# Fitting a nanobody to the helix and strand surface of YbeY

How do you cover a surface where greasy side chains sit right beside carboxylates? That is the problem posed by this site on endoribonuclease YbeY from a Candidatus Fermentithermobacillaceae bacterium. A helix presents F34, L38 and Y42 alongside E37 and E41, while nearby strands mix L28, F54 and V78 with E24 and D76. Burying the nonpolar groups is generally favorable, but burying an acid without a polar partner is costly.

Every structure and binding outcome here is computed, and nothing has been measured.

Target: MSDLAVELVCMCLEREGRGDRRWEVSVLFTSDAFIAELNREYRGIDGPTDVLSFALSEGEDSGFNEIEGMPDVLGDIVISLDTARAQARSAGKTLEEEIGLLLTHGTLHLLGYDHDTPPKEAAMWGRQDEILSAHFSGKRT

Starting nanobody: QVQLVESGGGLVQPGRSLRLSCAASGYISNFFYVAWYRQAPGKQRELVASIIGRRYILYADSVKGRFTISRDNGKNTVYLQMNSLKPEDTAVYYCNVYPNPYWGQGTQVTVSS

Predicted complex (target, then binder):
């Protein structure tokens, strides 16, 4: 899981023109129970979800400054393994492929993509497909 | 299992400050999620503040601007600075980390005239 997370997050950053900096992204793999607590407390939604993203620009700032040579903090991604396993089974995909989708989705959200309108949704999906295809086609040969 | 020890509570007058500490014992690791919760008599335990990942901090609306959560990763210790305390802040305060199904004894904070 950690190797997959590093590869996909780095690939997202490179393809979005962010590869000239060092970035810090935190990823937590957890249960439906814990992600549901976060979903309720910080989004006002009852129940679990597959992924939550916490962009640093949306949270309380603790005095973060850009300093040469230090990683810039992008934010945090929380993924429910329970939901990911269920979604992978339902879609006929491996867990790794489903986790890859969720990681890519979460990272694009941290980078400022959203999907609250049909054009933005299509752009985000297109970007996700490009990144996932590049990563997983290299693994399947 | 991680054992957590809360300290720093006490009886204080409204408007005063306290600093709570949470030290881990036993198994030591860099925690991805650390948080302070509180439980007043007859109430459910509620989240007060959390640190997700390295620097993402969330506060309950009732404590924003008054409370500050921080951590010392080298000491595996979490702090809660509580300023401008109100009677409504009276509760037992607990820290927790994920994953950890166990709660410590907590530390009592009482804000009273």
């Amino acid at each position: 899981m950690s190797d997959l997370a590093v590869e996909l997050v780095c690939m997202c950053l490179e393809r979005e023109g962010r590869g000239d900096r060092r970035w810090e992204v935190s990823v937590l793999f957890t249960s439906d129970a814990f992600i549901a607590e976060l979903n309720r407390e910080y989004r006002g939604i009852d129940g679990p979800t597959d992924v939550l993203s916490f962009a640093l620009s949306e949270g309380e700032d603790s005095g973060f400054n850009e300093i040469e040579g230090m990683p810039d903090v992008l934010g945090d991604i929380v993924i429910s393994l329970d939901t990911a396993r269920a979604q992978a089974r339902s879609a006929g995909k491996t867990l790794e492929e489903e986790i890859g989708l969720l990681l890519t989705h979460g990272t694009l959200h941290l980078l400022g993509y959203d999907h609250d309108t049909p054009p933005k949704e299509a752009a985000m999906w297109g970007r996700q497909d490009e990144i996932l295809s590049a990563h997983f086609s290299g693994k399947r040969t | 299992q991680v054992q957590l020890v809360e300290s720093g509570g006490g009886l204080v007058q409204p408007g005063r400050s306290l600093r709570l500490s949470c030290a881990a014992s036993g198994y030591i690791s860099n925690f991805f999620y650390v948080a302070w919760y509180r439980q007043a008599p007859g109430k459910q335990r509620e989240l007060v503040a959390s640190i997700i990942g390295r620097r993402y901090i969330l506060y309950a609306d009732s404590v924003k601007g008054r409370f500050t959560i921080s951590r010392d990763n080298g000491k595996n210790t979490v702090y809660l600075q509580m300023n401008s305390l109100k009677p409504e802040d009276t509760a037992v305060y607990y820290c927790n980390v994920y994953p950890n199904p166990y709660w410590g004894q907590g530390t009592q904070v009482t804000v009273s005239s």

Numbering runs sequentially along each chain, without an antibody scheme. A script picks the nanobody mutations, and each candidate is built on and compared with the best design so far, the incumbent.

## CDR2 positions 58 and 55

Candidate 1 makes L58→N, replacing a leucine that rests against target Y42 and F54. It is a poorer predicted binder than the start. No reliable pose emerges, so lost nonpolar packing in this background is only a guess at the cause.

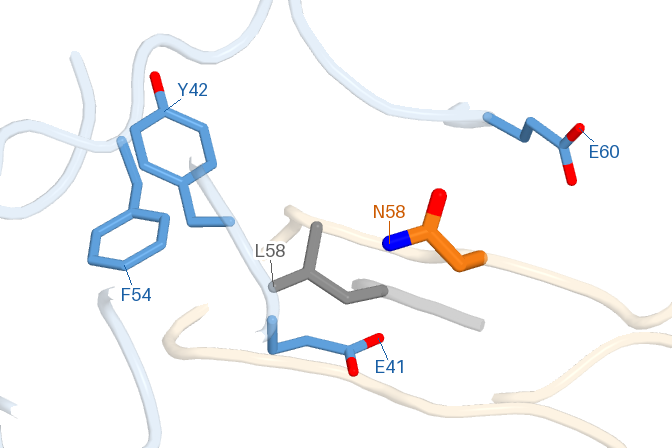
L58→N near target E41, Y42, F54 and E60, with the old side chain gray, the new one orange and target residues blue. Dashes in these pictures mark polar contacts in a single prediction; the description keeps to bonds found in a majority of the models.

Candidate 2 tries R55→G, removing an arginine that lies against target F64 and V73. This gives a better predicted binder and becomes the incumbent. The glycine only grazes target L56, but the nanobody's F32 gains target D76 and V78, and its I52 trades D76 for L38. Shedding a bulky charge from nonpolar surroundings may let the loops settle more comfortably.

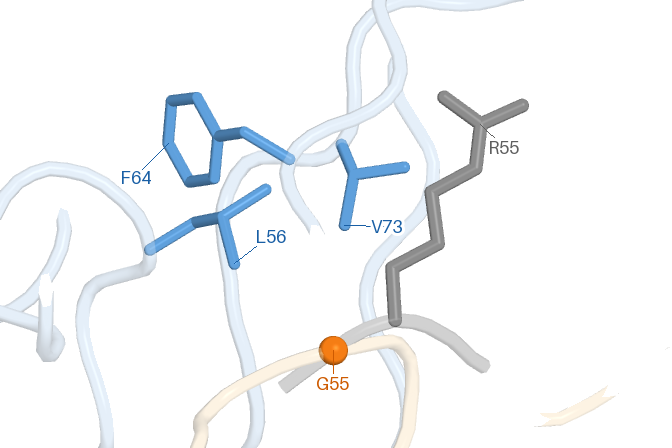
R55→G with target L56, F64 and V73.

## The helix face and the loops around it

Candidate 3 carries Y98→V in CDR3, where the tyrosine packs against target L28 and F34 and hydrogen-bonds to T30. The result is a poorer predicted binder. Valine touches target E37 and L38 instead, and although the nanobody's F32 gains packing, its Y33 loses target F34 and a hydrogen bond to E41. The rearrangement apparently fails to repay what the tyrosine supplied.

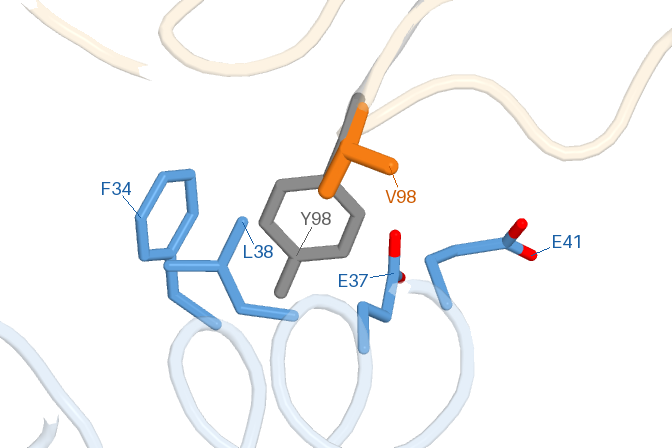
Y98→V with target F34, E37, L38 and E41, the old binder overlaid on the new pose.

Candidate 4 combines S50→D, G53→L, G55→F and Y98→I. The serine hydrogen-bonds to target Y42, the glycines brush D76 and L56 respectively, and Y98 holds L28, T30 and F34. It is a far poorer predicted binder, with no dependable pose. Crowding the loop or adding an acid near target E41 could be responsible, but the mutations cannot be separated.

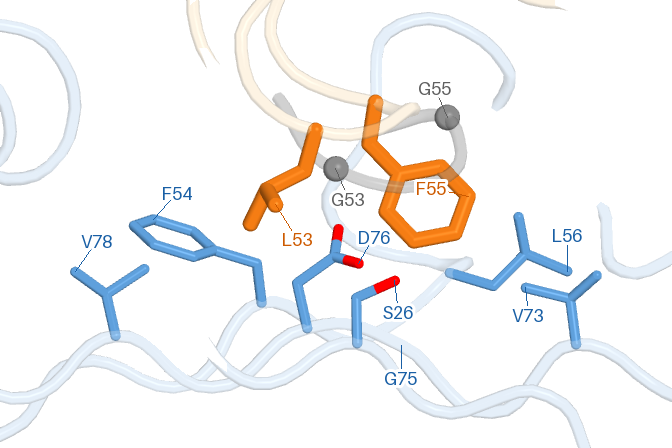
G55→F and G53→L with target S26, F54, L56, V73, G75, D76 and V78.

In candidate 5, I51→V, Y56→F and Y98→D arrive together. I51 hardly meets target Y42, Y56 spreads over Y42, F54, A55, E58 and G59, and Y98 sits as before. A far poorer predicted binder results, and its placement is uncertain. Aspartate beside the target's nonpolar L28 and F34 is a plausible suspect, though not an isolated one.

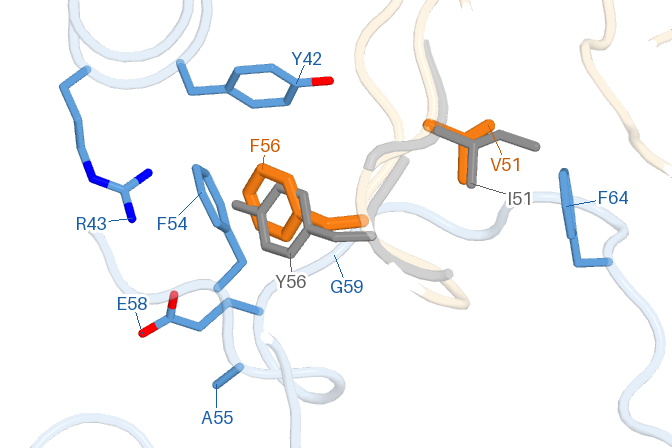
Y56→F and I51→V with target Y42, R43, F54, A55, E58, G59 and F64.

Candidate 6 brings Y33→L in CDR1, plus G53→T and L58→F. Y33 packs against target F34 and L38 and hydrogen-bonds to E41, G53 skims D76, and L58 leans on E41 and Y42. This one is a poorer predicted binder. In a shifted pose, L33 keeps only target F34, T53 finds no steady partner, and F58 touches what leucine did. Target E41 loses hydrogen bonds from the nanobody's Y33 and Y37, which may leave the acid poorly satisfied.

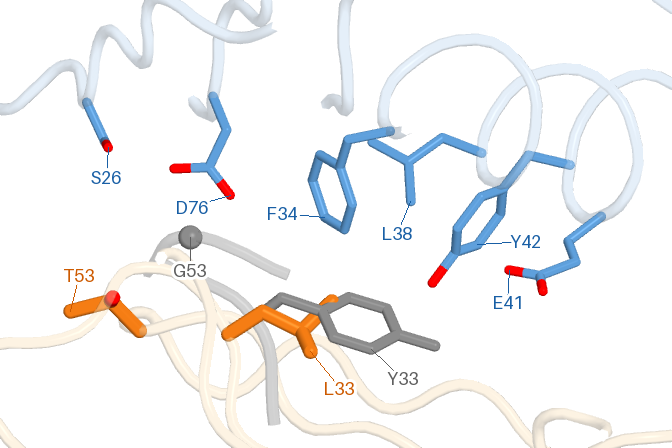
Y33→L and G53→T with target S26, F34, L38, E41, Y42 and D76.

Candidate 7 makes G53→N, I57→T and L58→N. G53 and L58 sit as just described, while I57 shares a backbone hydrogen bond with target E60. The combination is a better predicted binder, so all three mutations carry forward. The pose moves: N53 hydrogen-bonds to target D76, T57 gives up E60 and grazes Y42, and N58 lies against E41 and Y42. The nanobody's F32 also gains target L38 and F54. Since L58→N alone was unfavorable in candidate 1, its effect seems to depend on its neighbors.

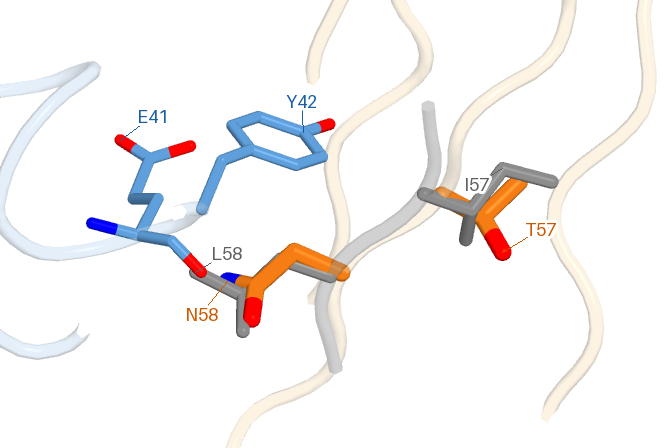
L58→N and I57→T with target E41 and Y42, the old binder overlaid on the new pose.

Candidate 8, Y98→F, removes just the hydroxyl from a tyrosine that now packs against target T30 and F34 and hydrogen-bonds to T30. That makes it a poorer predicted binder. Phenylalanine still covers both residues and reaches target L28, so the missing hydrogen bond is the likely cost for a ring in this position.

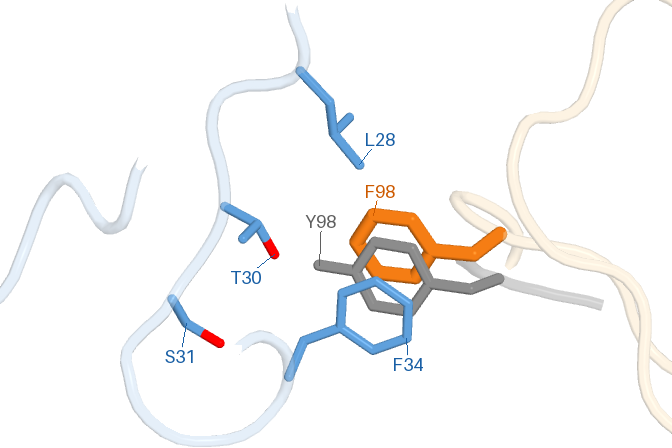
Y98→F with target L28, T30, S31 and F34.

## CDR2 between the helix and the strands

Candidate 9 applies N53→G, G55→R and N58→I. N53 hydrogen-bonds to target D76, G55 has no steady contact, and N58 rests on E41 and Y42. The outcome is a far poorer predicted binder. G53 and R55 make only glancing contacts, I58 keeps the same partners, and the pose shifts so that the nanobody's F32 loses target L38 and F54. The returning arginine may contribute, consistent with candidate 2.

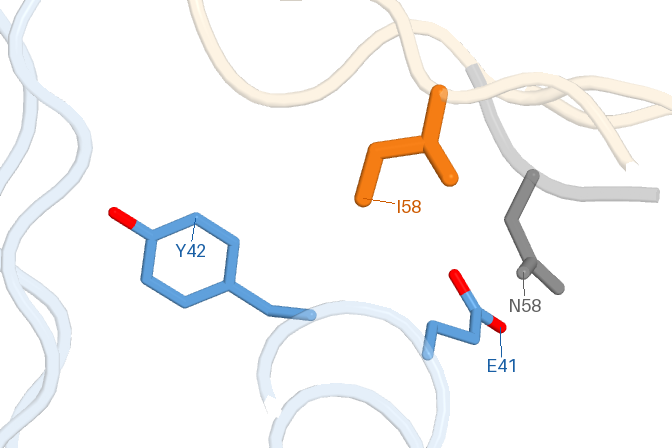
N58→I with target E41 and Y42.

Candidate 10 has Y33→L, I52→L, T57→A and N58→K. Y33 covers target F34 and L38 and bonds to E41, I52 packs against Y42 and F54, T57 grazes Y42, and N58 touches E41 and Y42. It proves a far poorer predicted binder. As the pose shifts, L52 keeps its partners, A57 bonds to the backbone of target E60, and K58 to that of E41. However, L33 touches only Y42, and the nanobody's L47 and S50 lose their hold on E41. As in candidate 6, reduced support for that glutamate may matter.

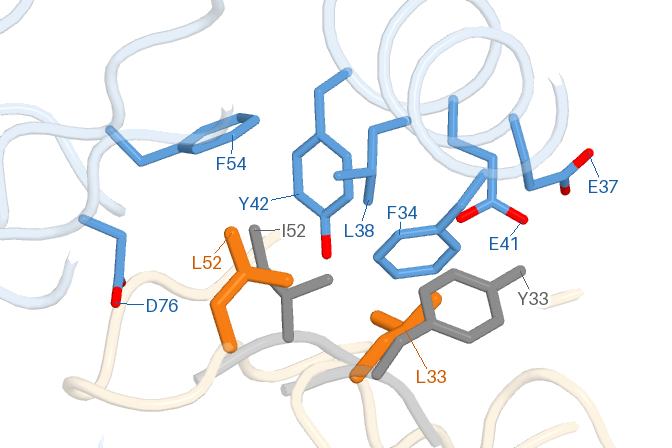
Y33→L and I52→L with target F34, E37, L38, E41, Y42, F54 and D76.

Candidate 11 introduces N30→D, N53→G, R54→L and Y98→M. N30 has no steady partner, N53 bonds to target D76, R54 forms salt bridges with E24 and D76 and touches V73, and Y98 holds T30 and F34. This is a better predicted binder, and it takes over as incumbent with all four mutations.

L54 nestles among target E24, V25, S26, V73, G75 and D76, with a backbone hydrogen bond to D76. M98 packs against target F34 and E37, D30 stays uninvolved, and G53 only brushes D76. Elsewhere, the nanobody's N58 gains a hydrogen bond to target E41, and its P99 reaches F34. Close packing may outweigh salt bridges that compete with water, and the new contacts may offset the lost bond to T30, but no mutation earns the credit alone.

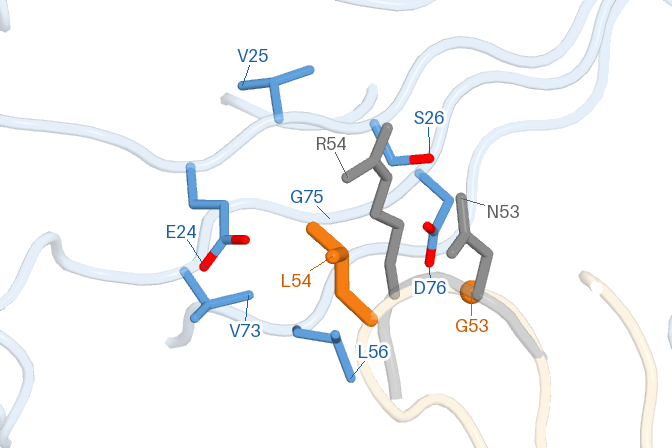
R54→L and N53→G with target E24, V25, S26, L56, V73, G75 and D76, the old binder overlaid on the new pose.

Candidate 12 makes S50→G, I52→S, G53→N and L54→A. S50 hydrogen-bonds to target E41 and Y42, I52 packs against Y42 and F54, G53 skims D76, and L54 lies on the strands. It comes out a far poorer predicted binder, without a trustworthy pose. Shrinking three contacting side chains at once probably leaves too little to seat the loop.

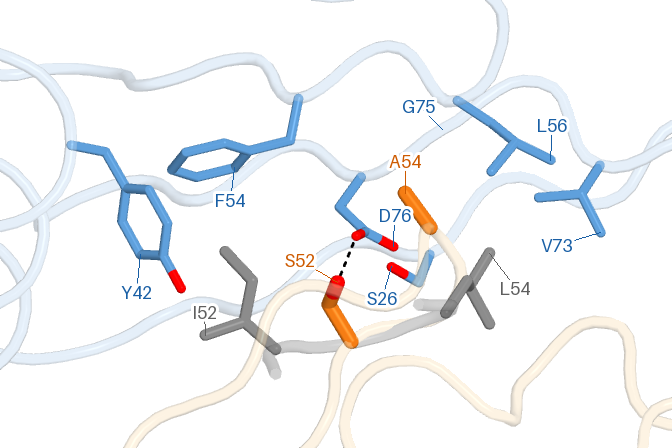
L54→A and I52→S with target S26, Y42, F54, L56, V73, G75 and D76.

## Around target Y42 and F54

Candidate 13 joins I51→V, Y56→G and N58→S. I51 is marginal against target Y42, Y56 covers Y42, F54 and L56, and N58 bonds to E41 and touches Y42. Together they yield a far poorer predicted binder. V51 stays marginal, S58 swaps the E41 bond for a backbone hydrogen bond with Y42, and G56 scarcely reaches Y42. Losing the ring's broad coverage is the likeliest explanation.

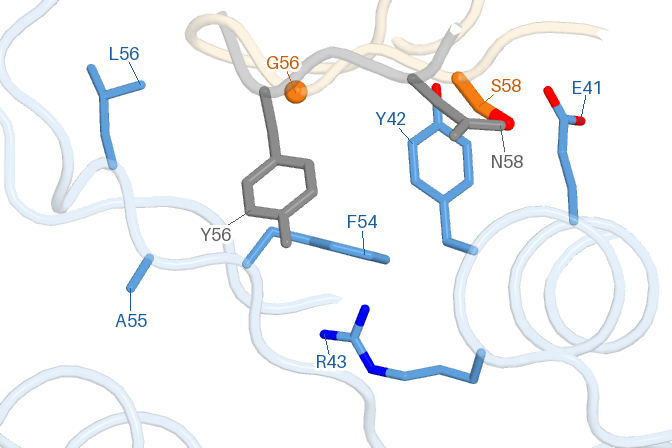
Y56→G and N58→S with target E41, Y42, R43, F54, A55 and L56.

Candidate 14 changes only I52→T, at the isoleucine that packs against target Y42 and F54. It is a far poorer predicted binder, and no convincing pose is found. Threonine keeps the branching but is smaller and polar, which suggests that these two aromatic rings need a substantial nonpolar partner.

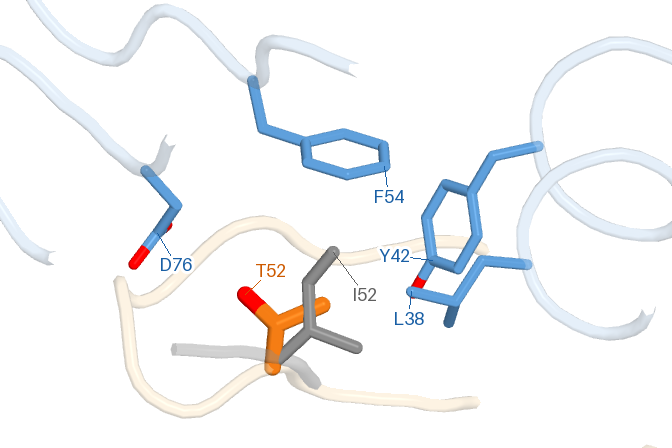
I52→T with target L38, Y42, F54 and D76, the variant overlaid on the earlier design's pose.

Candidate 15 tests G53→N, Y56→W and N58→D. G53 grazes target D76, Y56 covers Y42, F54 and L56, and N58 hydrogen-bonds to E41. The set makes a far poorer predicted binder with no settled pose. Aspartate could repel target E41, or tryptophan could be too large, but there are no contacts to decide between them.

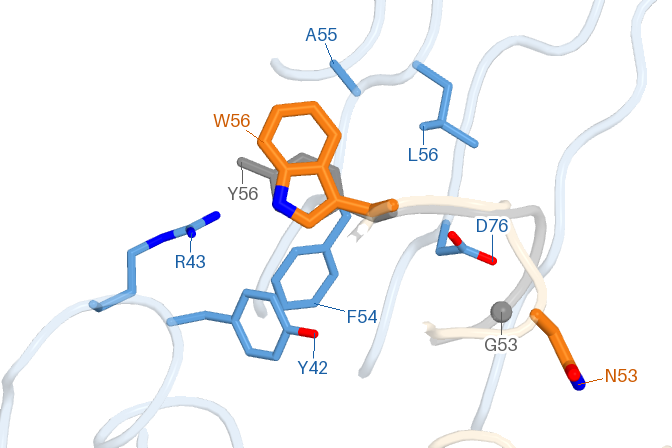
Y56→W and G53→N with target Y42, R43, F54, A55, L56 and D76, the variant overlaid on the earlier design's pose.

## The whole interface

Candidate 11 is the overall best, a far better predicted binder than the start, with a confidently modelled interface. It carries N30→D, R54→L, R55→G, I57→T, L58→N and Y98→M, with position 53 back at glycine.

Final nanobody: QVQLVESGGGLVQPGRSLRLSCAASGYISDFFYVAWYRQAPGKQRELVASIIGLGYTNYADSVKGRFTISRDNGKNTVYLQMNSLKPEDTAVYYCNVMPNPYWGQGTQVTVSS

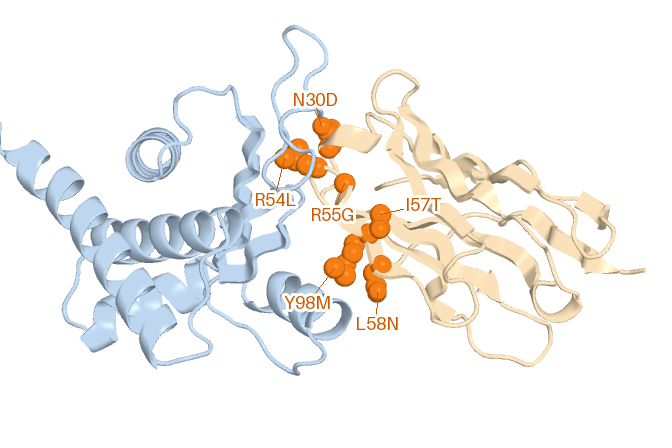
The final complex, with the target pale blue, the binder pale orange and side chains that differ from the start as orange spheres.

The predictions favor a nonpolar center with neutral hydrogen-bonding groups around it. The nanobody's I52 and Y56 cover target Y42 and F54, and its F32, never mutated here, spans target L28, F34, L38, D76 and V78. Binder Y33, S50 and N58 supply polar partners for target E41. On the strands, leucine at binder position 54 fits well, with glycine beside it at 55. At position 98, the favored options are tyrosine bonded to target T30 or, alongside the other mutations of candidate 11, methionine against F34.

The clearest things to avoid, each tested singly, are threonine at binder position 52, arginine at 55, and valine or phenylalanine in place of Y98. Combined mutations also caution against removing the rings at 33 and 56, shrinking L54, or placing acids at 50 and 58, near target E41.